Scientist: The target is a DUF7660 domain-containing protein from Pseudomonadota: MDLKLKTDTVSSRDDFIEFVDALRLDLSTNRTKWQNASLDDFLEALSAWVQDMDGYYLNNNLPIPTSPEWKTIAEMMLAAKFYE

The starting minibinder is: LRKKIKEKRREVREELRERLEEAEDQEEAEEVVEEIAEEVEDIVEEVMFYPDDEALLEGLILFLEVLIGFIQKKGADSSRYRELLEEAQELANQ

A model of the two together, with the target as the first chain:
């Protein structure tokens, strides 16, 4: 499953649950493809992404989220896999 | 390798964000963008030596997208960074 495409389809709470389950499966089966595979690294990256993510939305000509929707949270978690 | 590149990206990103926020006009912002570009190019070149490392490439793409957004918020020219982003995206598609 392409996790990025999956975040695009997240809208409901149930969609978010499915996304998190998919993300967990990806960690267990593709760990070497994760930049931030430890809990500490993942949380650090999540914090950094939320601090900086307005740049991403501005670059992509998307509205900057003002309150976290389920989709936005899924996007944050996926970014934390790779971000610094 | 990955931790080293990750730390470099963090340092460069934080420096760019801070200096762009401190810039008082577009000319100062453009100077910052040009000064930081060499460090960004060095990071891109290093990641390109490992074209099969999907994690490094995806991290690089996010890094560049964020930087470009910071630059555009200040009204400065991001074209040099967009060229780098396009190179990274092309490699990721191989």
């Amino acid at each position: 499953m392409d996790l990025k495409l999956k975040t695009d389809t997240v809208s409901s709470r149930d969609d978010f649950i499915e996304f998190v389950d998919a993300l967990r499966l990806d960690l267990s089966t593709n760990r070497t493809k994760w930049q931030n595979a430890s809990l500490d690294d993942f949380l650090e990256a999540l914090s950094a992404w939320v601090q900086d993510m307005d740049g991403y939305y501005l670059n992509n000509n998307l509205p900057i989220p003002t309150s976290p929707e389920w989709k936005t949270i899924a996007e944050m978690m996926l970014a934390a896999k790779f971000y610094e | 390798l990955r931790k080293k590149i990750k730390e470099k990206r963090r340092e460069v990103r934080e420096e760019l964000r801070e200096r762009l926020e401190e810039a008082e006009d577009q000319e100062e912002a453009e100077e910052v963008v040009e000064e930081i570009a060499e460090e960004v190019e060095d990071i891109v070149e290093e990641v390109m030596f490992y074209p099969d490392d999907e994690a490094l490439l995806e991290g690089l793409i996010l890094f560049l997208e964020v930087l470009i957004g910071f630059i555009q918020k200040k009204g400065a020219d991001s074209s040099r960074y967009r060229e780098l982003l396009e190179e990274a995206q092309e490699l990721a598609n191989q």

How does it sit?

Colleague: Its first helix presents arginines to the target's acidic Glu44, Asp52 and Glu84. Its third lays Leu62 and Val66 against the target's Trp49 and Tyr83. These structures and all the binding outcomes are predictions, with no measured affinities behind them.

Scientist: What happens in a trial of Ala55Ile with Arg82Asn?

Colleague: The modelled interface deteriorates sharply. Ile55, in helix three, loses alanine's contact with target Trp34, while Asn82, in helix four, drops the hydrogen bond to target Asn59. Either replacement could be responsible.

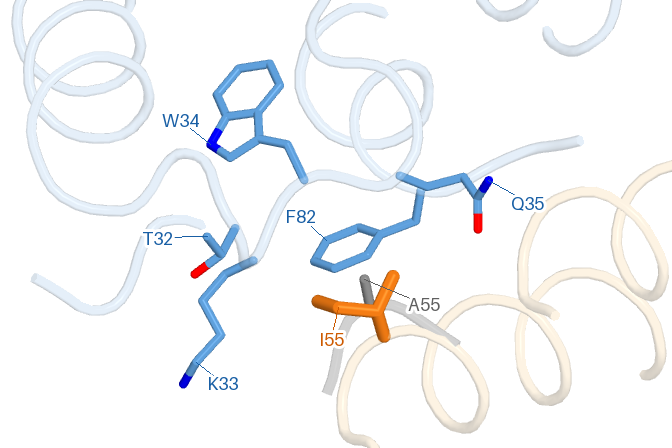
Ala55Ile near target Lys33, Trp34 and Phe82, with the old side chain gray, the new orange and target residues blue. Dashes in these pictures mark polar contacts in a single prediction; the text follows the consensus of the predictions, so the two can differ.

Scientist: And Arg13Lys with Phe63Ser?

Colleague: Predicted affinity rises, making this the baseline. Lys13 keeps the salt bridges to target Asp52 and Glu84 but lets go of Tyr83. Ser63, like the phenylalanine, only grazes the target. A small polar group may suit the spot beside Glu84, but the replacements' effects cannot be separated.

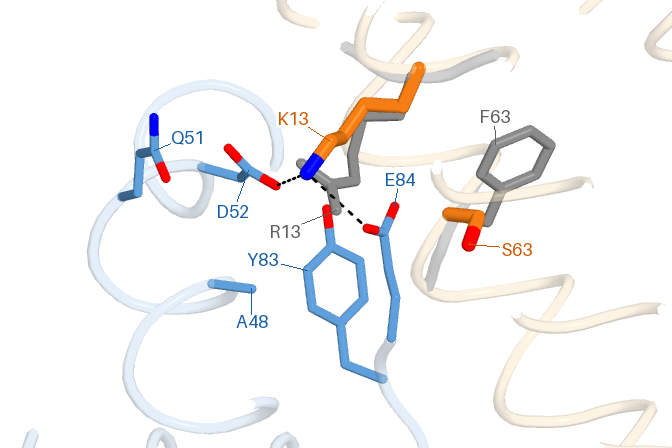
Arg13Lys and Phe63Ser with target Asp52, Tyr83 and Glu84.

Scientist: What about Glu58Arg, in helix three?

Colleague: The predicted effect is neutral, so Glu58 stays. Both side chains rest against target Phe82, suggesting that charge matters little here.

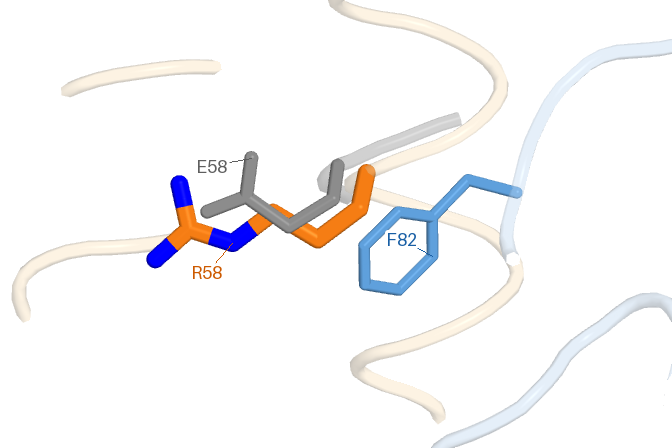
Glu58Arg beside target Phe82.

Scientist: Lys13Leu, Val66Ala, Phe70Arg and Arg82Leu together?

Colleague: They are predicted to weaken binding greatly. Leu13 cannot form salt bridges, Ala66 gives up valine's packing against target Trp49, Asp52 and Tyr83, and Leu82 loses the bond to target Asn59. Arg70 trades packing for a hydrogen bond to the target's Gln51 backbone. The losses probably add up.

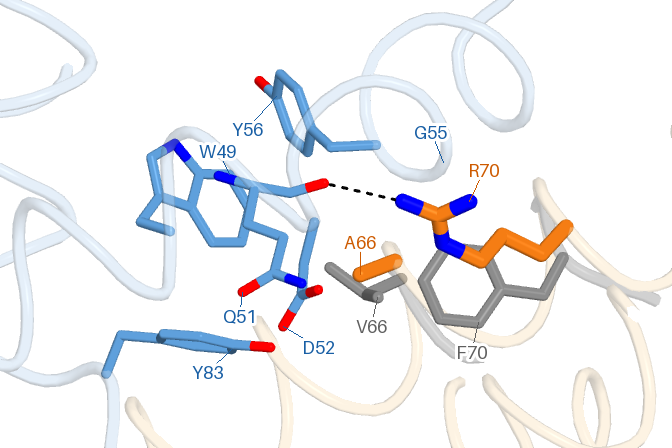
Val66Ala and Phe70Arg with target Trp49, Gln51, Asp52 and Tyr83.

Scientist: How does Arg2His fare?

Colleague: Predicted affinity holds steady, and the baseline stands. Histidine loses arginine's hydrogen bonds to the backbone of target Thr32 and Trp34, so these bonds at the tip of helix one appear dispensable.

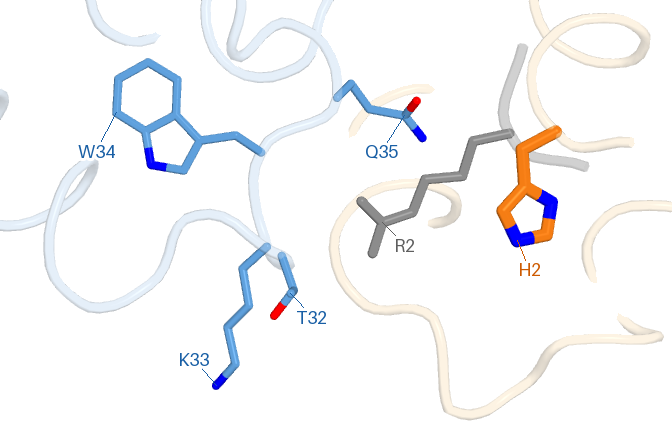
Arg2His near target Thr32, Trp34 and Gln35.

Scientist: And Glu65Asn, in helix three?

Colleague: The modelled interface improves, and Asn65 joins the baseline. It retains the packing on target Tyr56 and the hydrogen bond to Asn60, and adds one to Asn59. A neutral amide can both donate and accept hydrogen bonds, which plausibly suits those asparagines.

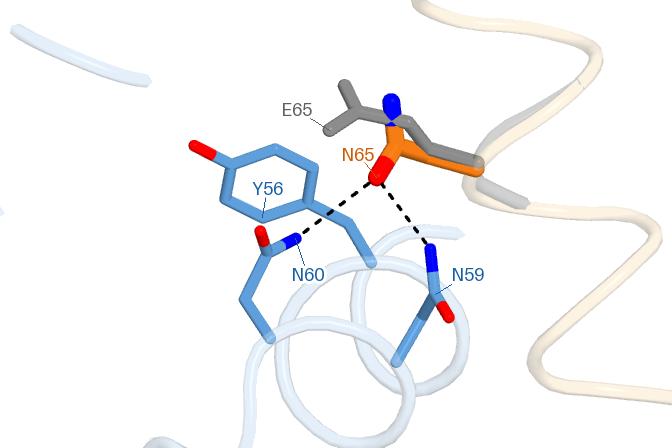
Glu65Asn with target Tyr56, Asn59 and Asn60.

Scientist: What does Leu62Glu do?

Colleague: It is predicted to impair binding severely. Leucine nestles among target Trp49, Ala79, Phe82 and Tyr83. Glutamate loses Ala79 and Phe82, though it reaches Tyr56. Burying a charge in this hydrophobic patch is probably costly.

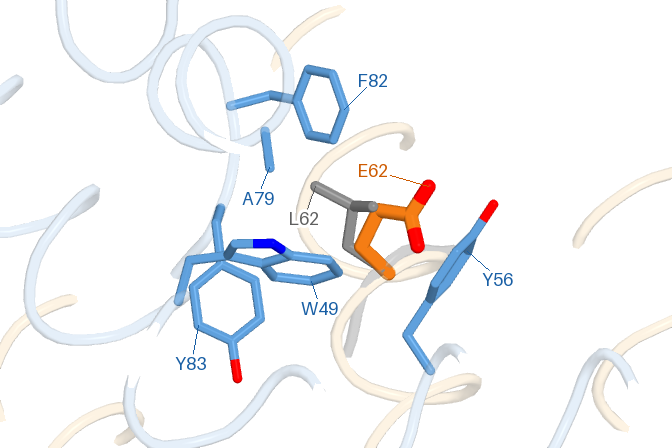
Leu62Glu among target Trp49, Ala79, Phe82 and Tyr83.

Scientist: Take Arg17Pro, Glu54Val, Gly69Ala and Gln72Phe.

Colleague: Predicted affinity falls steeply. Val54 loses the salt bridge to target Lys33, Ala69 settles against target Gly55, and Phe72 finds no lasting partner. Neither does Pro17, but proline may distort helix one, whose Arg10 loses its salt bridge to target Glu44.

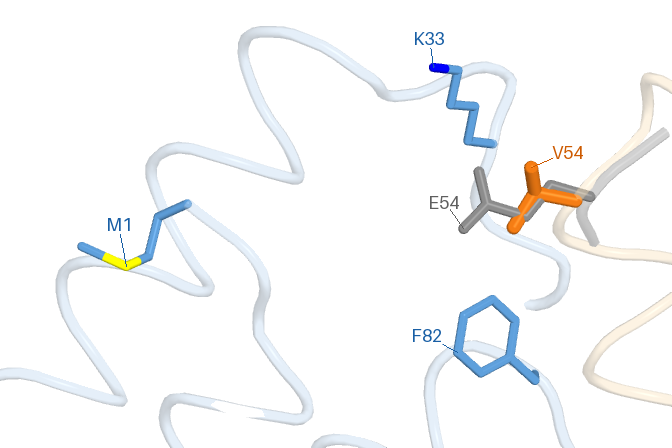
Glu54Val near target Lys33 and Phe82.

Scientist: Glu87Arg, in helix four?

Colleague: The modelled interface is essentially unchanged, and Glu87 stays. Neither side chain engages the target, which likely explains why reversing the charge does so little.

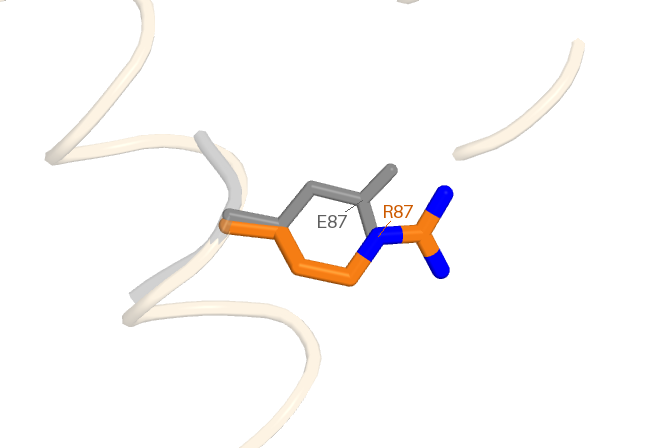
Glu87Arg, with no target residue near enough to show.

Scientist: What about Arg9Asn, Arg10Glu, Phe70Leu and Arg82Leu?

Colleague: The predicted effect is negative. Asn9 loses a hydrogen bond to the target's Phe82 backbone. Glu10 forfeits the salt bridge to target Glu44 and puts negative charge beside Glu84, where repulsion is likely. Leu70 has no steady contact, and Leu82 cannot hydrogen-bond to target Asn59, so the blame may be shared.

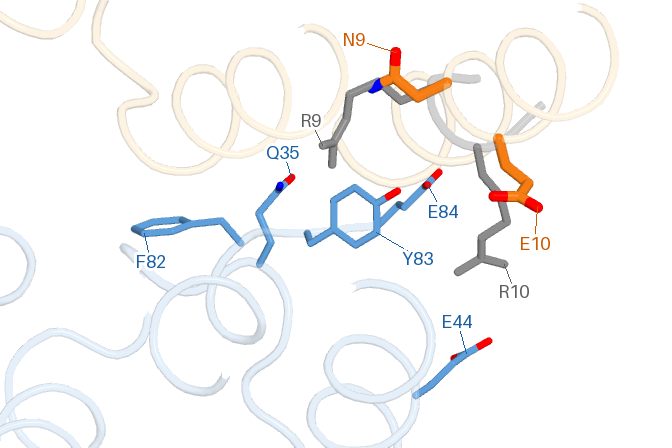
Arg9Asn and Arg10Glu with target Glu44, Phe82 and Glu84.

Scientist: And Arg9Gln, Glu54Gln, Gly59Ala and Asn65Asp?

Colleague: The modelled interface deteriorates badly. Gln9 only brushes target Glu84, and Gln54 loses the salt bridge to target Lys33. Ala59 adds a methyl against target Gln35 and Phe82, possibly crowding them. Asp65 keeps asparagine's contacts but brings a charge. No single cause stands out.

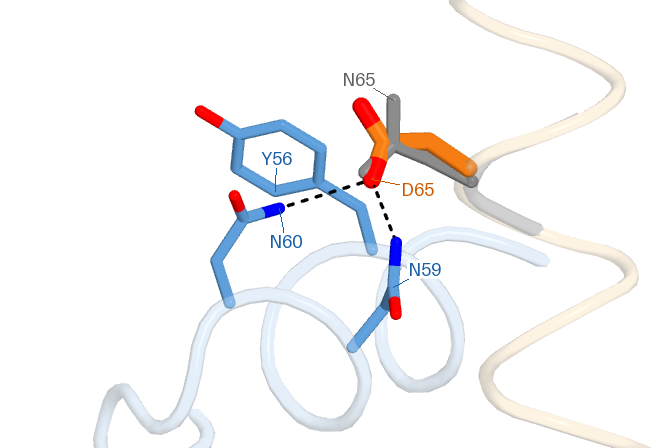
Asn65Asp with target Tyr56, Asn59 and Asn60.

Scientist: Arg2Lys with Arg9Lys?

Colleague: Predicted affinity is about level, so both arginines remain. Lys2 loses the bonds to the target backbone, while Lys9 exchanges its bond to target Phe82 for a salt bridge with Glu84. Either positive residue seems workable at position 9.

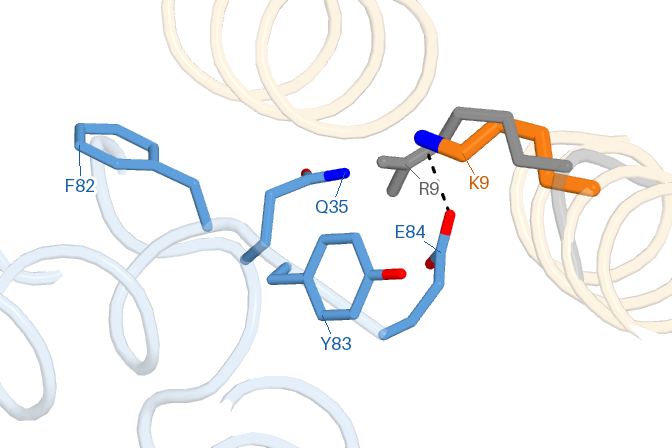
Arg9Lys near target Phe82 and Glu84.

Scientist: And Arg2Lys and Arg9Lys combined with Ala55Val and Gln72Asp?

Colleague: That is predicted to weaken binding drastically. The lysines alone are tolerated, which points to the other replacements. Val55 touches target Lys33 but loses Phe82, while Asp72, like glutamine, hardly reaches the target. Given the Ile55 trial, I suspect branched side chains fit poorly at 55, though neither appears alone.

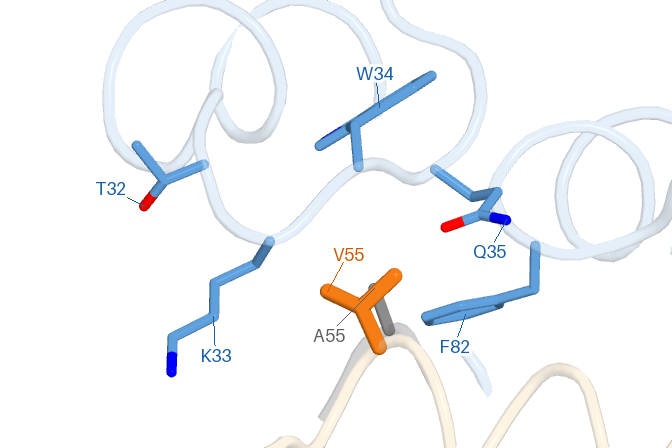
Ala55Val near target Lys33, Gln35 and Phe82.

Scientist: What of Glu54Gly by itself?

Colleague: The predicted effect is negligible, and Glu54 is kept. The salt bridge to target Lys33 disappears, so its loss alone probably does not explain the Val54 and Gln54 trials.

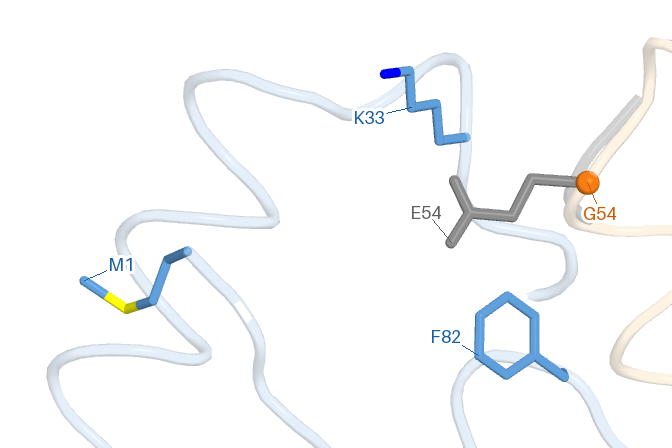
Glu54Gly near target Lys33 and Phe82.

Scientist: Glu54Ile, Leu62His, Gln72Lys and Arg82His?

Colleague: Predicted affinity falls. His62 keeps leucine's neighbors but is more polar, perhaps a poorer match for them. Ile54 and His82 lose their bonds to target Lys33 and Asn59 respectively, although Lys72 gains one to Asn59. Their individual shares are unclear.

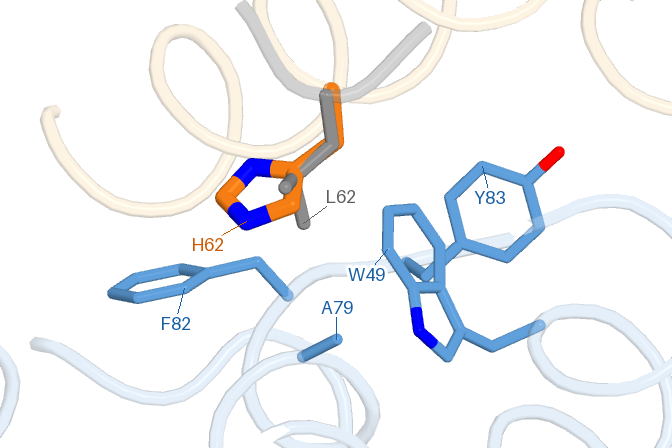
Leu62His among target Trp49, Ala79, Phe82 and Tyr83.

Scientist: How about Lys13Leu with Leu62Tyr?

Colleague: The pair is predicted to impair binding. Leu13 abandons the salt bridge to target Asp52. Tyr62 stays on the hydrophobic patch but loses target Tyr83, perhaps because its ring fits less well. Either could account for the decline.

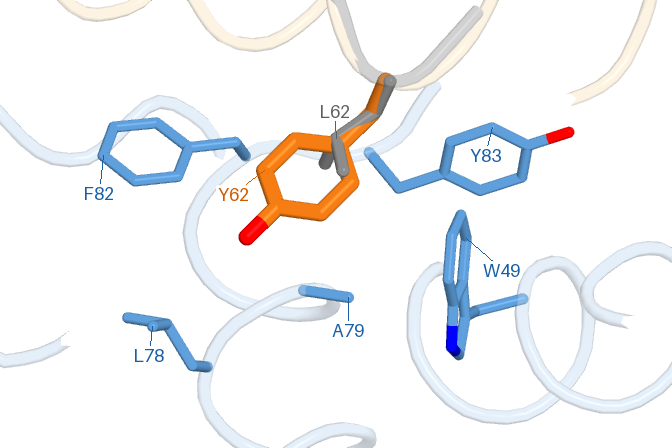
Leu62Tyr with target Trp49, Phe82 and Tyr83.

Scientist: And Ile5Leu, Arg17Lys, Val33Ala and Glu41Gln?

Colleague: They are predicted to strengthen binding, and become the baseline. Lys17 forms a salt bridge with target Asp52, which the baseline's Arg17 lacks. Leu5 in helix one, and Ala33 and Gln41 in helix two, make no steady target contact. The bridge may help, but arginine forms it in several unimproved designs, so contacts do not fully explain the gain.

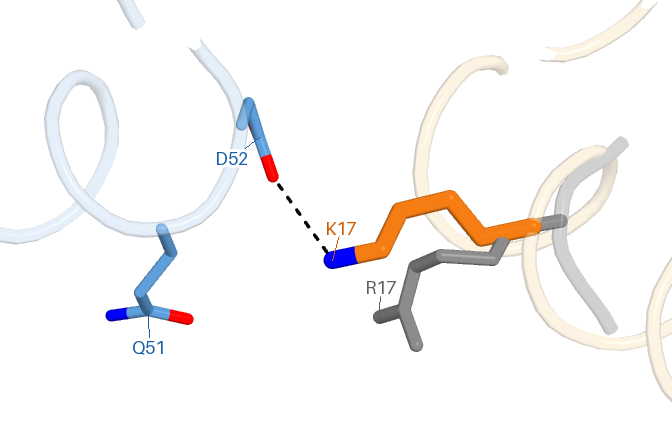
Arg17Lys near target Gln51 and Asp52.

Scientist: Which design is best overall?

Colleague: That one, with predicted binding far better than the start and a confidently modelled interface. It carries Ile5Leu, Arg13Lys, Arg17Lys, Val33Ala, Glu41Gln, Phe63Ser and Glu65Asn: LRKKLKEKRREVKEELKERLEEAEDQEEAEEVAEEIAEEVQDIVEEVMFYPDDEALLEGLILSLNVLIGFIQKKGADSSRYRELLEEAQELANQ

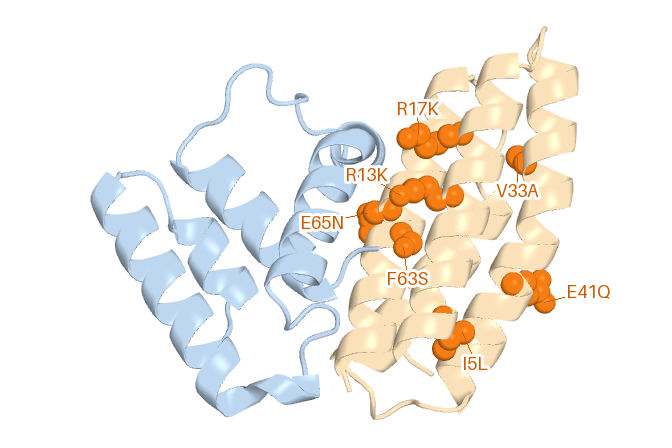
The final complex, target pale blue and binder pale orange, with side chains that differ from the start as orange spheres.

Scientist: So what does this target want from a binder?

Colleague: The predictions favor positive side chains at binder positions 9, 10, 13 and 17, facing the target's Glu44, Asp52 and Glu84. They favor Leu62 on the aromatic patch, with Val66 beside it, and a neutral amide at 65 for target Asn59 and Asn60. Those at 62 and 65 are the best supported, because single replacements isolate them.

Grouped trials more tentatively favor keeping alanine at 55, glycine at 59, phenylalanine at 70, arginine at 82, and serine at 63, which hydrogen-bonds to target Glu84 in the final model. Positions 2, 54, 58 and 87 each tolerate a substantial change. Above all, the predictions argue against negative charge at 62, and less firmly against an acid at 10, leucine at 13, branching at 55 and proline within helix one.